# Substitutions in a minibinder against a Ramlibacter GAF domain protein

Our target is a GAF domain-containing protein from Ramlibacter.

Target sequence: MEYGVTSVGRTSTFRDVLVRDGLYAALGFLNNRVDFRFTGVYRFDGAILRNVCLFDREAPGESGGQDAPVSQTYCGITGSGGDVLNVENGQVDPRFPWMQGSAVIAYCGVPVFEPRGDVIGTVCHFDLRPCRIPKAELPTIRTAAGLVWTYCLAADATIC

Starting binder: SYEEEKKEVMRLLSEYVKIMQKGFKKEGYKVSKEELREMYYDIAEAILDNLGIKEHREEIKKVAREYIEKVIEKQ

Structure prediction before any mutation:
């Protein structure tokens, strides 16, 4: 991005969309950059993974996803691993055989860190069919996780 | 005060830069200096917004951006 251009000449960033239009629109912005059906924000609440927001490209305008037991989710694996989790096809991934019955087949998620290191949630793309994230989108989703913590999940967050 | 606000902004920013650098090191994609600048500048703006910094905002933003430029130069 070129600095010093007027706001009229600048394309929107994830932050611009998040601040201007809210989290749902910002998740749509992320989703449009990849081939995954879903993009979501989740937070950990003990043993329950809580949906904060879900964008489904096959059902635009319908926000809100499902909560789930952490132990049954790729987000739980992301949270305990503390780093990006990329699963292109969970039906054949040898790392997580207990996930082979999941409706979620493809998943790419990043942890949302609070300061001092605890993982309090995730930002993720996922699909019910195999799907690959472009490598260039990994830095993008990591940055989105930092902005989501700051604007949405921190105790004094101003947007969500 | 200016000094208290600056200290807190720079503490949070430095923590996020550490997290981001660690993550970028593991990526199979090379992140350009322009991409890093955009990402870190957006994080700094988010920190300023979240802390409600108004009176000293431009001064603290300049300090934050000078720090970011030094970080990018080393990467």

All the structures and outcomes we discuss are computed, and none has been measured in the laboratory.

## D42W

We begin in the binder's second helix with D42W, which ranks worse than the starting design, our baseline. The aspartate hydrogen-bonds to the target's T13 and rests against R15. With tryptophan there is no reliable pose, perhaps because a bulky ring cannot replace a small, charged acceptor at this polar spot.

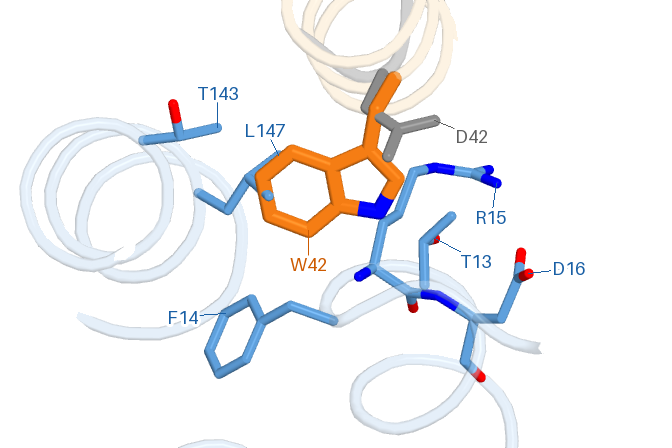
D42W laid onto the baseline pose near target T13, R15 and D16, with the old side chain gray, the new one orange and target residues blue. Dashes in these pictures mark polar contacts in a single prediction; some don't hold up in repeat predictions, and the text doesn't count them.

## V31P

In the loop between the binder's first two helices, V31P also ranks worse. Valine sits against the target's P139, while the mutant cannot be placed with confidence. Proline is nonpolar too, but it restricts the backbone, which may strain this loop.

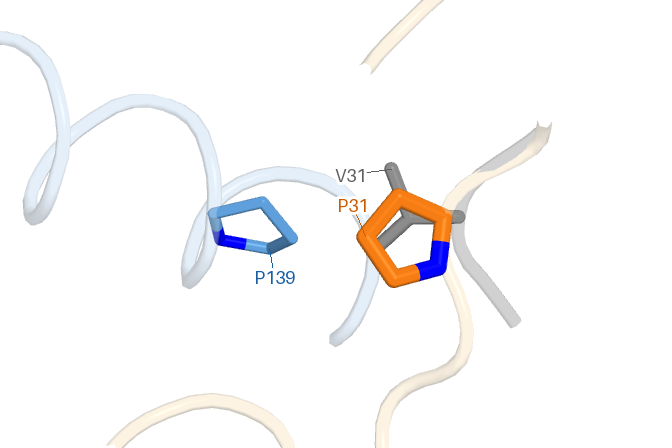
V31P overlaid on the baseline pose beside target P139.

## M39F/D42S

Making M39F/D42S in the second helix gives a worse ranking. The binder's M39 fits against target P139 and T143, and its D42 meets T13 and R15. One substitution brings a rigid ring and the other removes a charge; either could explain why the binding mode becomes uncertain.

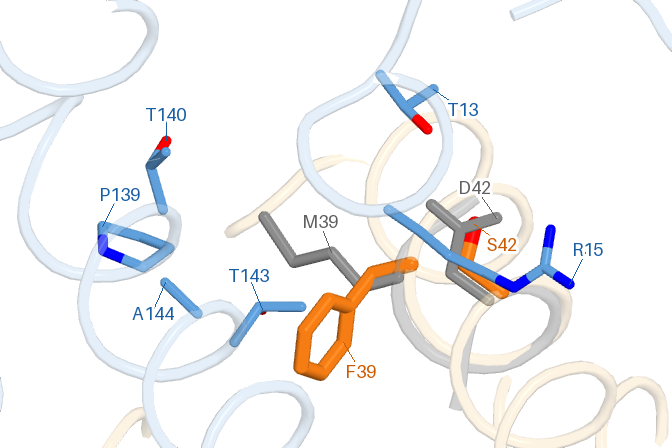
M39F/D42S on the baseline pose, with target T13, R15, P139 and T143.

## Y16G

Over in the first helix, Y16G ranks worse. The tyrosine lies over the target's G146, where the absence of a side chain lets a ring come close. Glycine gives up that packing and tends to destabilize helices, and no dependable complex emerges.

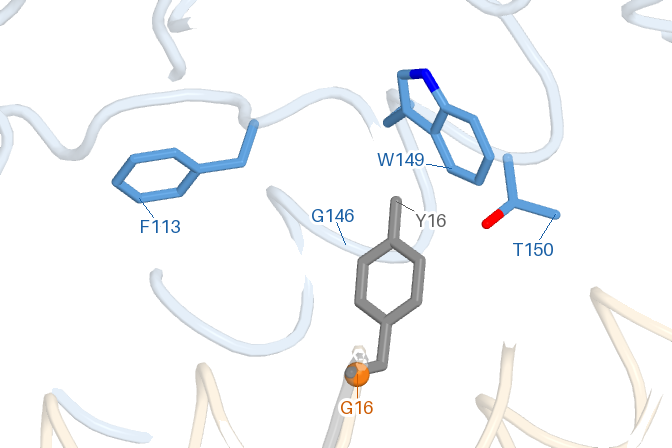
Y16G superimposed on the baseline pose near target F113, G146 and W149.

## E27M

The loop mutant E27M ranks worse than the baseline. Glutamate touches the target's L138 and R142 and forms a salt bridge with that arginine. Methionine offers similar reach without the charge, so the doubtful pose suggests that the pairing matters.

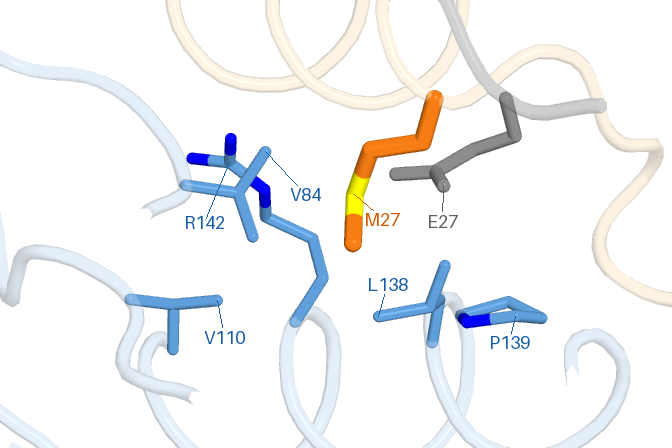
E27M with target L138, P139 and R142.

## Y29I/D42K

With Y29I/D42K, the design again ranks worse. The binder's loop tyrosine spreads across target K135, A136 and P139, and isoleucine has less surface to offer. Lysine, meanwhile, brings positive charge to a position beside the target's R15. The placement is unreliable, and we cannot divide the blame.

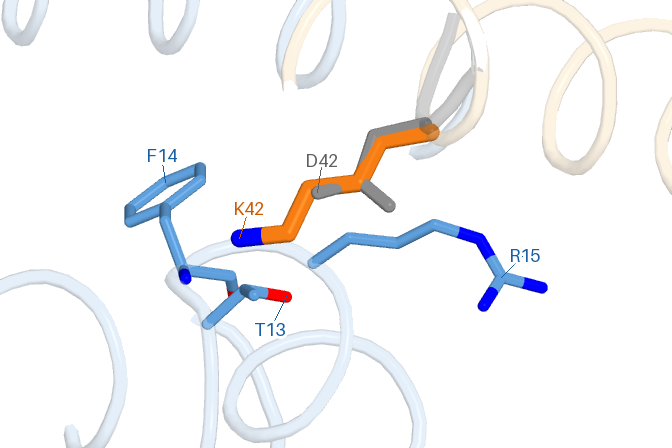
D42K laid onto the baseline pose near target T13, F14 and R15.

## E38T

E38T, in the second helix, ranks about the same. Glutamate touches the target's T13, whereas the shorter threonine makes no lasting contact. The binder also loses the salt bridge from its K26 to target D83, and the contact from its Y29 to K135. These particular interactions appear dispensable here, but with no gain we keep E38.

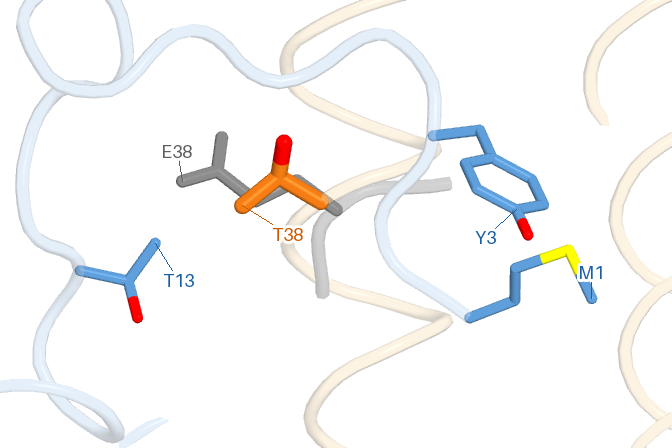
E38T near target M1, Y3 and T13.

## F24D

Late in the first helix, F24D leaves the design ranking worse. The phenylalanine leans on the target's P139, a natural match between an aromatic face and a proline ring. Aspartate puts a charge against that nonpolar surface, which plausibly explains why no clear pose forms.

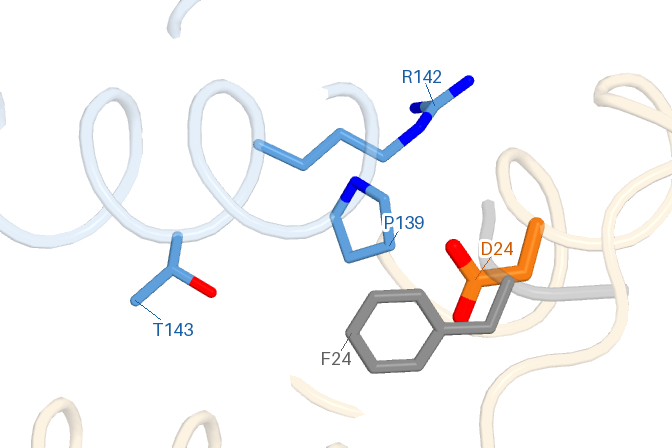
F24D with target P139, R142 and T143.

## Y29P

Back in the loop, Y29P ranks worse. Tyrosine covers the target's K135, A136 and P139, but the proline mutant has no trustworthy placement. Lost surface, a constrained backbone or both could be responsible.

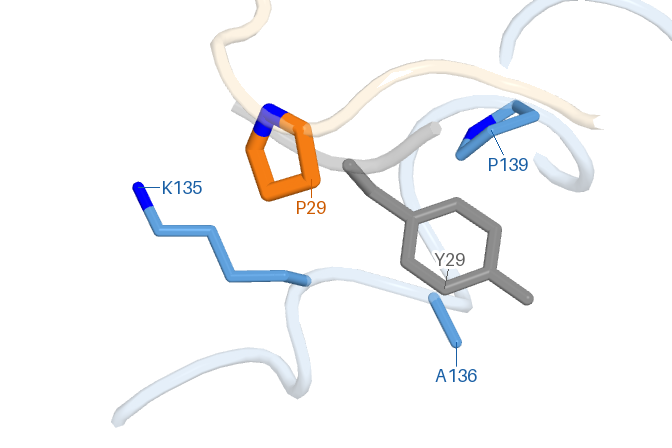
Y29P beside target K135, A136 and P139.

## I19S/G23K

A worse ranking follows I19S/G23K, both in the first helix. The binder's I19 makes a hydrophobic contact with target F113, and its G23 just grazes R142. Serine shrinks the greasy surface, while lysine adds bulk and positive charge near an arginine. Either might account for the unresolved pose.

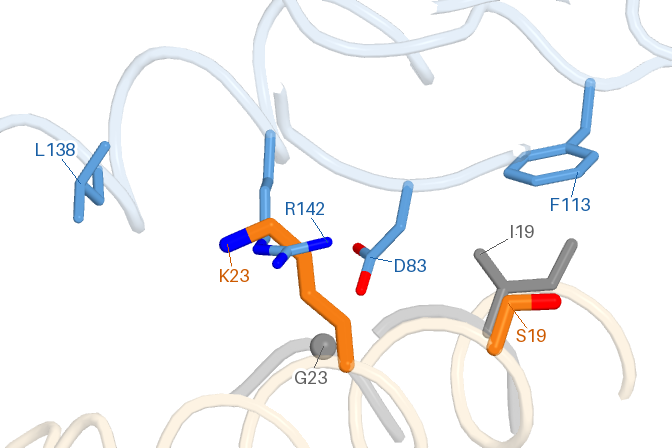
I19S/G23K overlaid on the baseline pose, with target D83, F113, L138 and R142.

## M20L

M20L, also in the first helix, ranks far better. Methionine touches the target's R142 and T143, and leucine keeps only R142. Elsewhere, the binder's N50 gains a hydrogen bond to the backbone of target T150. The more compact, less flexible leucine may let the helices settle more favorably, although the contacts alone hardly explain so large a gain. This mutant becomes our baseline.

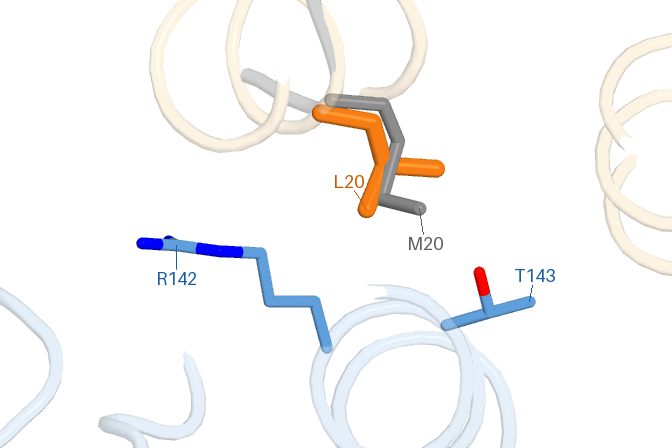
M20L next to target R142 and T143.

## V63I

Against that baseline, V63I ranks essentially level. The position is in the binder's third helix, and neither valine nor isoleucine makes a steady contact with the target. One more methylene away from the interface seems to matter little, so valine stays.

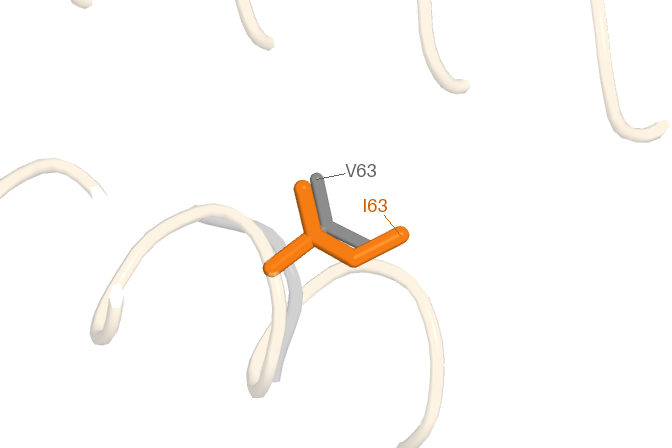
V63I, with no target residue near enough to be drawn.

## L20Y

Returning to binder position 20, we find that L20Y ranks far worse. Leucine nestles against the target's R142, whereas tyrosine yields no credible pose. Taken with methionine, this suggests a tight space that suits a compact aliphatic side chain and has little room for a ring.

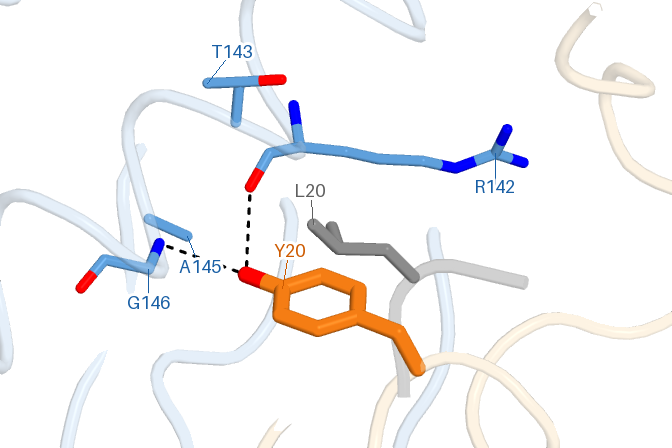
L20Y among target R142, T143, A145 and G146.

## V31P with L20 in place

On the leucine baseline, V31P ranks far worse. This time we do have a pose, and proline touches the target's P139 just as valine does. The contacts therefore do not explain the drop; a cost in loop geometry remains a guess.

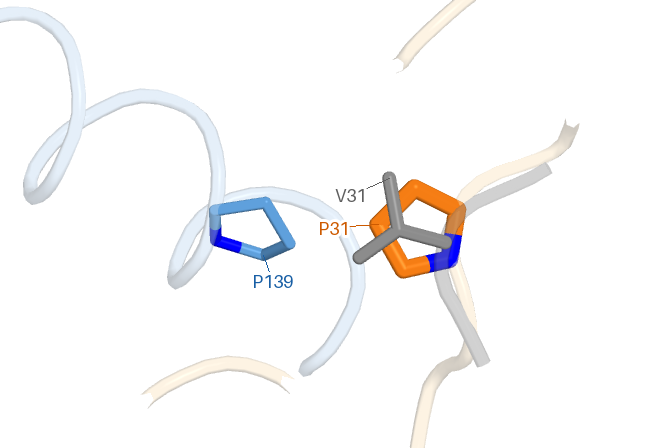
V31P beside target P139.

## I43M

In the second helix, I43M leaves the ranking about where it is. Isoleucine rests on the target's T143, G146 and L147, and methionine retains G146 and L147. Both are hydrophobic and similar in size, which probably explains the tolerance. The baseline keeps isoleucine.

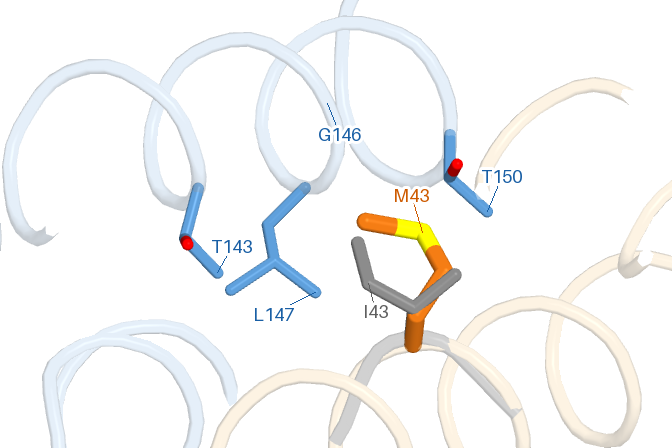
I43M facing target T143, G146, L147 and T150.

## F24T

F24T ranks far worse. In this baseline, the first-helix phenylalanine contacts both P139 and R142 of the target, while threonine only brushes R142. The binder's N50 also loses its hydrogen bond to the T150 backbone. As with aspartate, a small polar side chain seems unable to fill the ring's space.

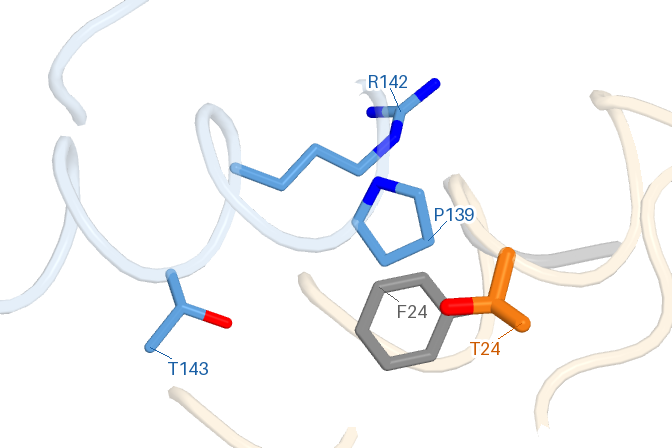
F24T near target P139, R142 and T143.

## E15F/V31P

The pair E15F/V31P ranks better. In the binder's first helix, E15 touches only the target's P115, whereas phenylalanine extends across F113, E114, P115 and G117. The loop proline preserves valine's contact with P139.

Because V31P alone ranks far worse on the same baseline, the gain points to E15F, presumably through its broader nonpolar packing. We have no mutant with E15F alone, so we cannot say whether it would fare better still with valine. Both substitutions enter the baseline.

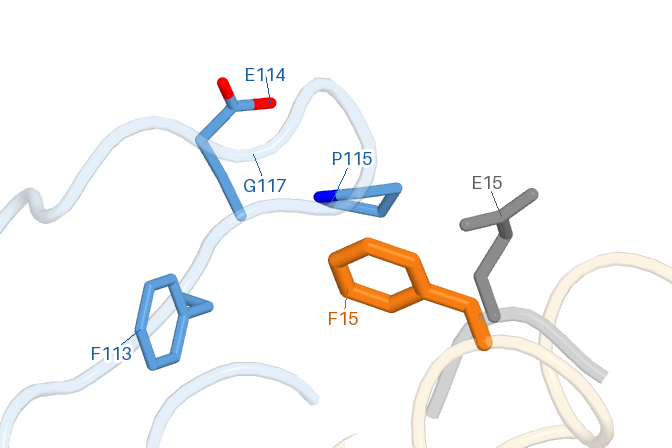
E15F against target F113, E114, P115 and G117.

## F24L/D42L

Combining F24L/D42L produces a design that ranks far worse, without a convincing pose. Leucine at binder position 24 lacks the flat ring that meets target P139 and R142. At position 42, it removes a like-charge approach to target D16, but also the hydrogen bond to T13 and the negative charge beside R15. Their separate costs are unknown.

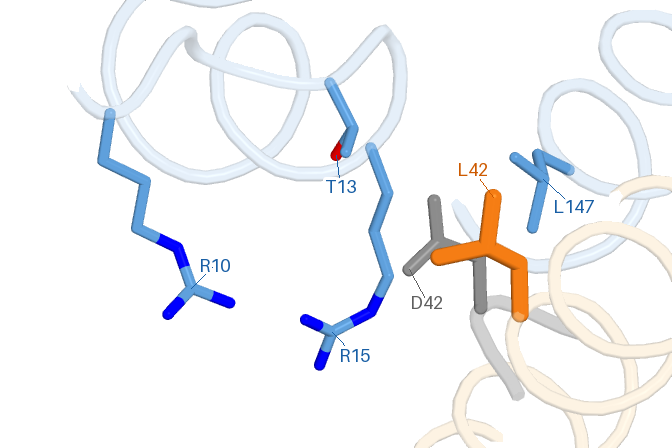
D42L near target R10, T13, R15 and L147.

## E27R/E45R

E27R/E45R ranks far worse as well. The binder's loop residue E27 lies against target L138 and P139 and pairs with R142, while E45 in the second helix touches R15. Both substitutions put arginine beside arginine, so repulsion is a reasonable explanation for the uncertain pose, though neither is tested alone.

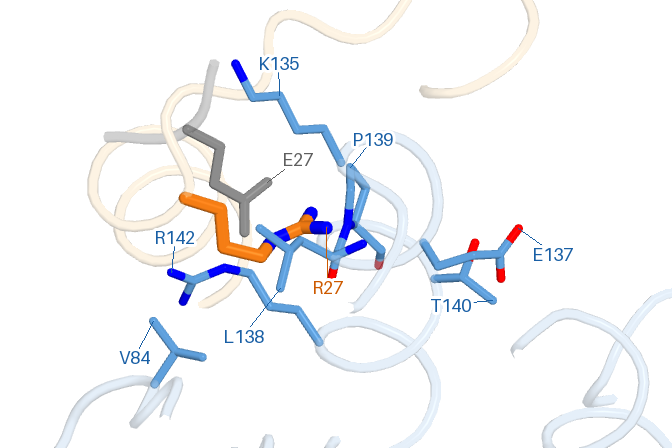
E27R superimposed on the baseline pose near target L138, P139 and R142.

## E15F/M20L/V31P and what the target wants

The best design overall carries E15F/M20L/V31P. It ranks far better than the start, and its interface is predicted with confidence.

Final binder: SYEEEKKEVMRLLSFYVKILQKGFKKEGYKPSKEELREMYYDIAEAILDNLGIKEHREEIKKVAREYIEKVIEKQ

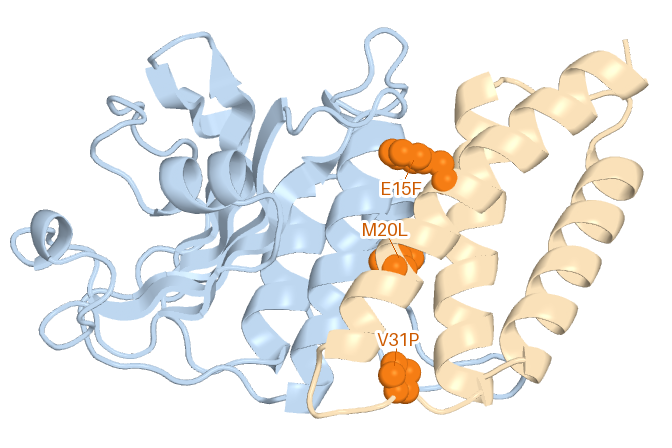
The final complex, with the target pale blue, the binder pale orange and the side chains that differ from the start as orange spheres.

The predictions favor a nonpolar binder face laid along the target's helix around P139 to T150 and over the nearby F113 and P115. On the binder, that means a compact leucine at position 20 against R142, and aromatic rings at 15 over F113 to G117, at 16 over G146, and at 24 and 29 around P139. In the final model, binder Y16 also hydrogen-bonds to the target's F113 backbone. Binder I19, M39 and I43 complete this face, with methionine an acceptable alternative at 43.

Around that face, the predictions favor acidic side chains near the target's arginines: binder E27 at R142, and D42, E45 and D49 at R15. Hydrogen bonds run from binder D42 to T13, D49 to Y151 and N50 to the T150 backbone. Some of this support is indirect, since D49 and N50 are never substituted, and I19, M39 and E45 change only in pairs. Binder positions 38 and 63 tolerate the substitutions tried.

For predicted binding, avoid tyrosine at binder position 20, small polar residues at 24, glycine at 16 and proline at 29. Be wary of removing the acids at 27 and 42 or placing positive charge beside the target's arginines. Proline at 31 is present in the best design, but on its own it ranks worse on both baselines, so the predictions give no reason to copy it.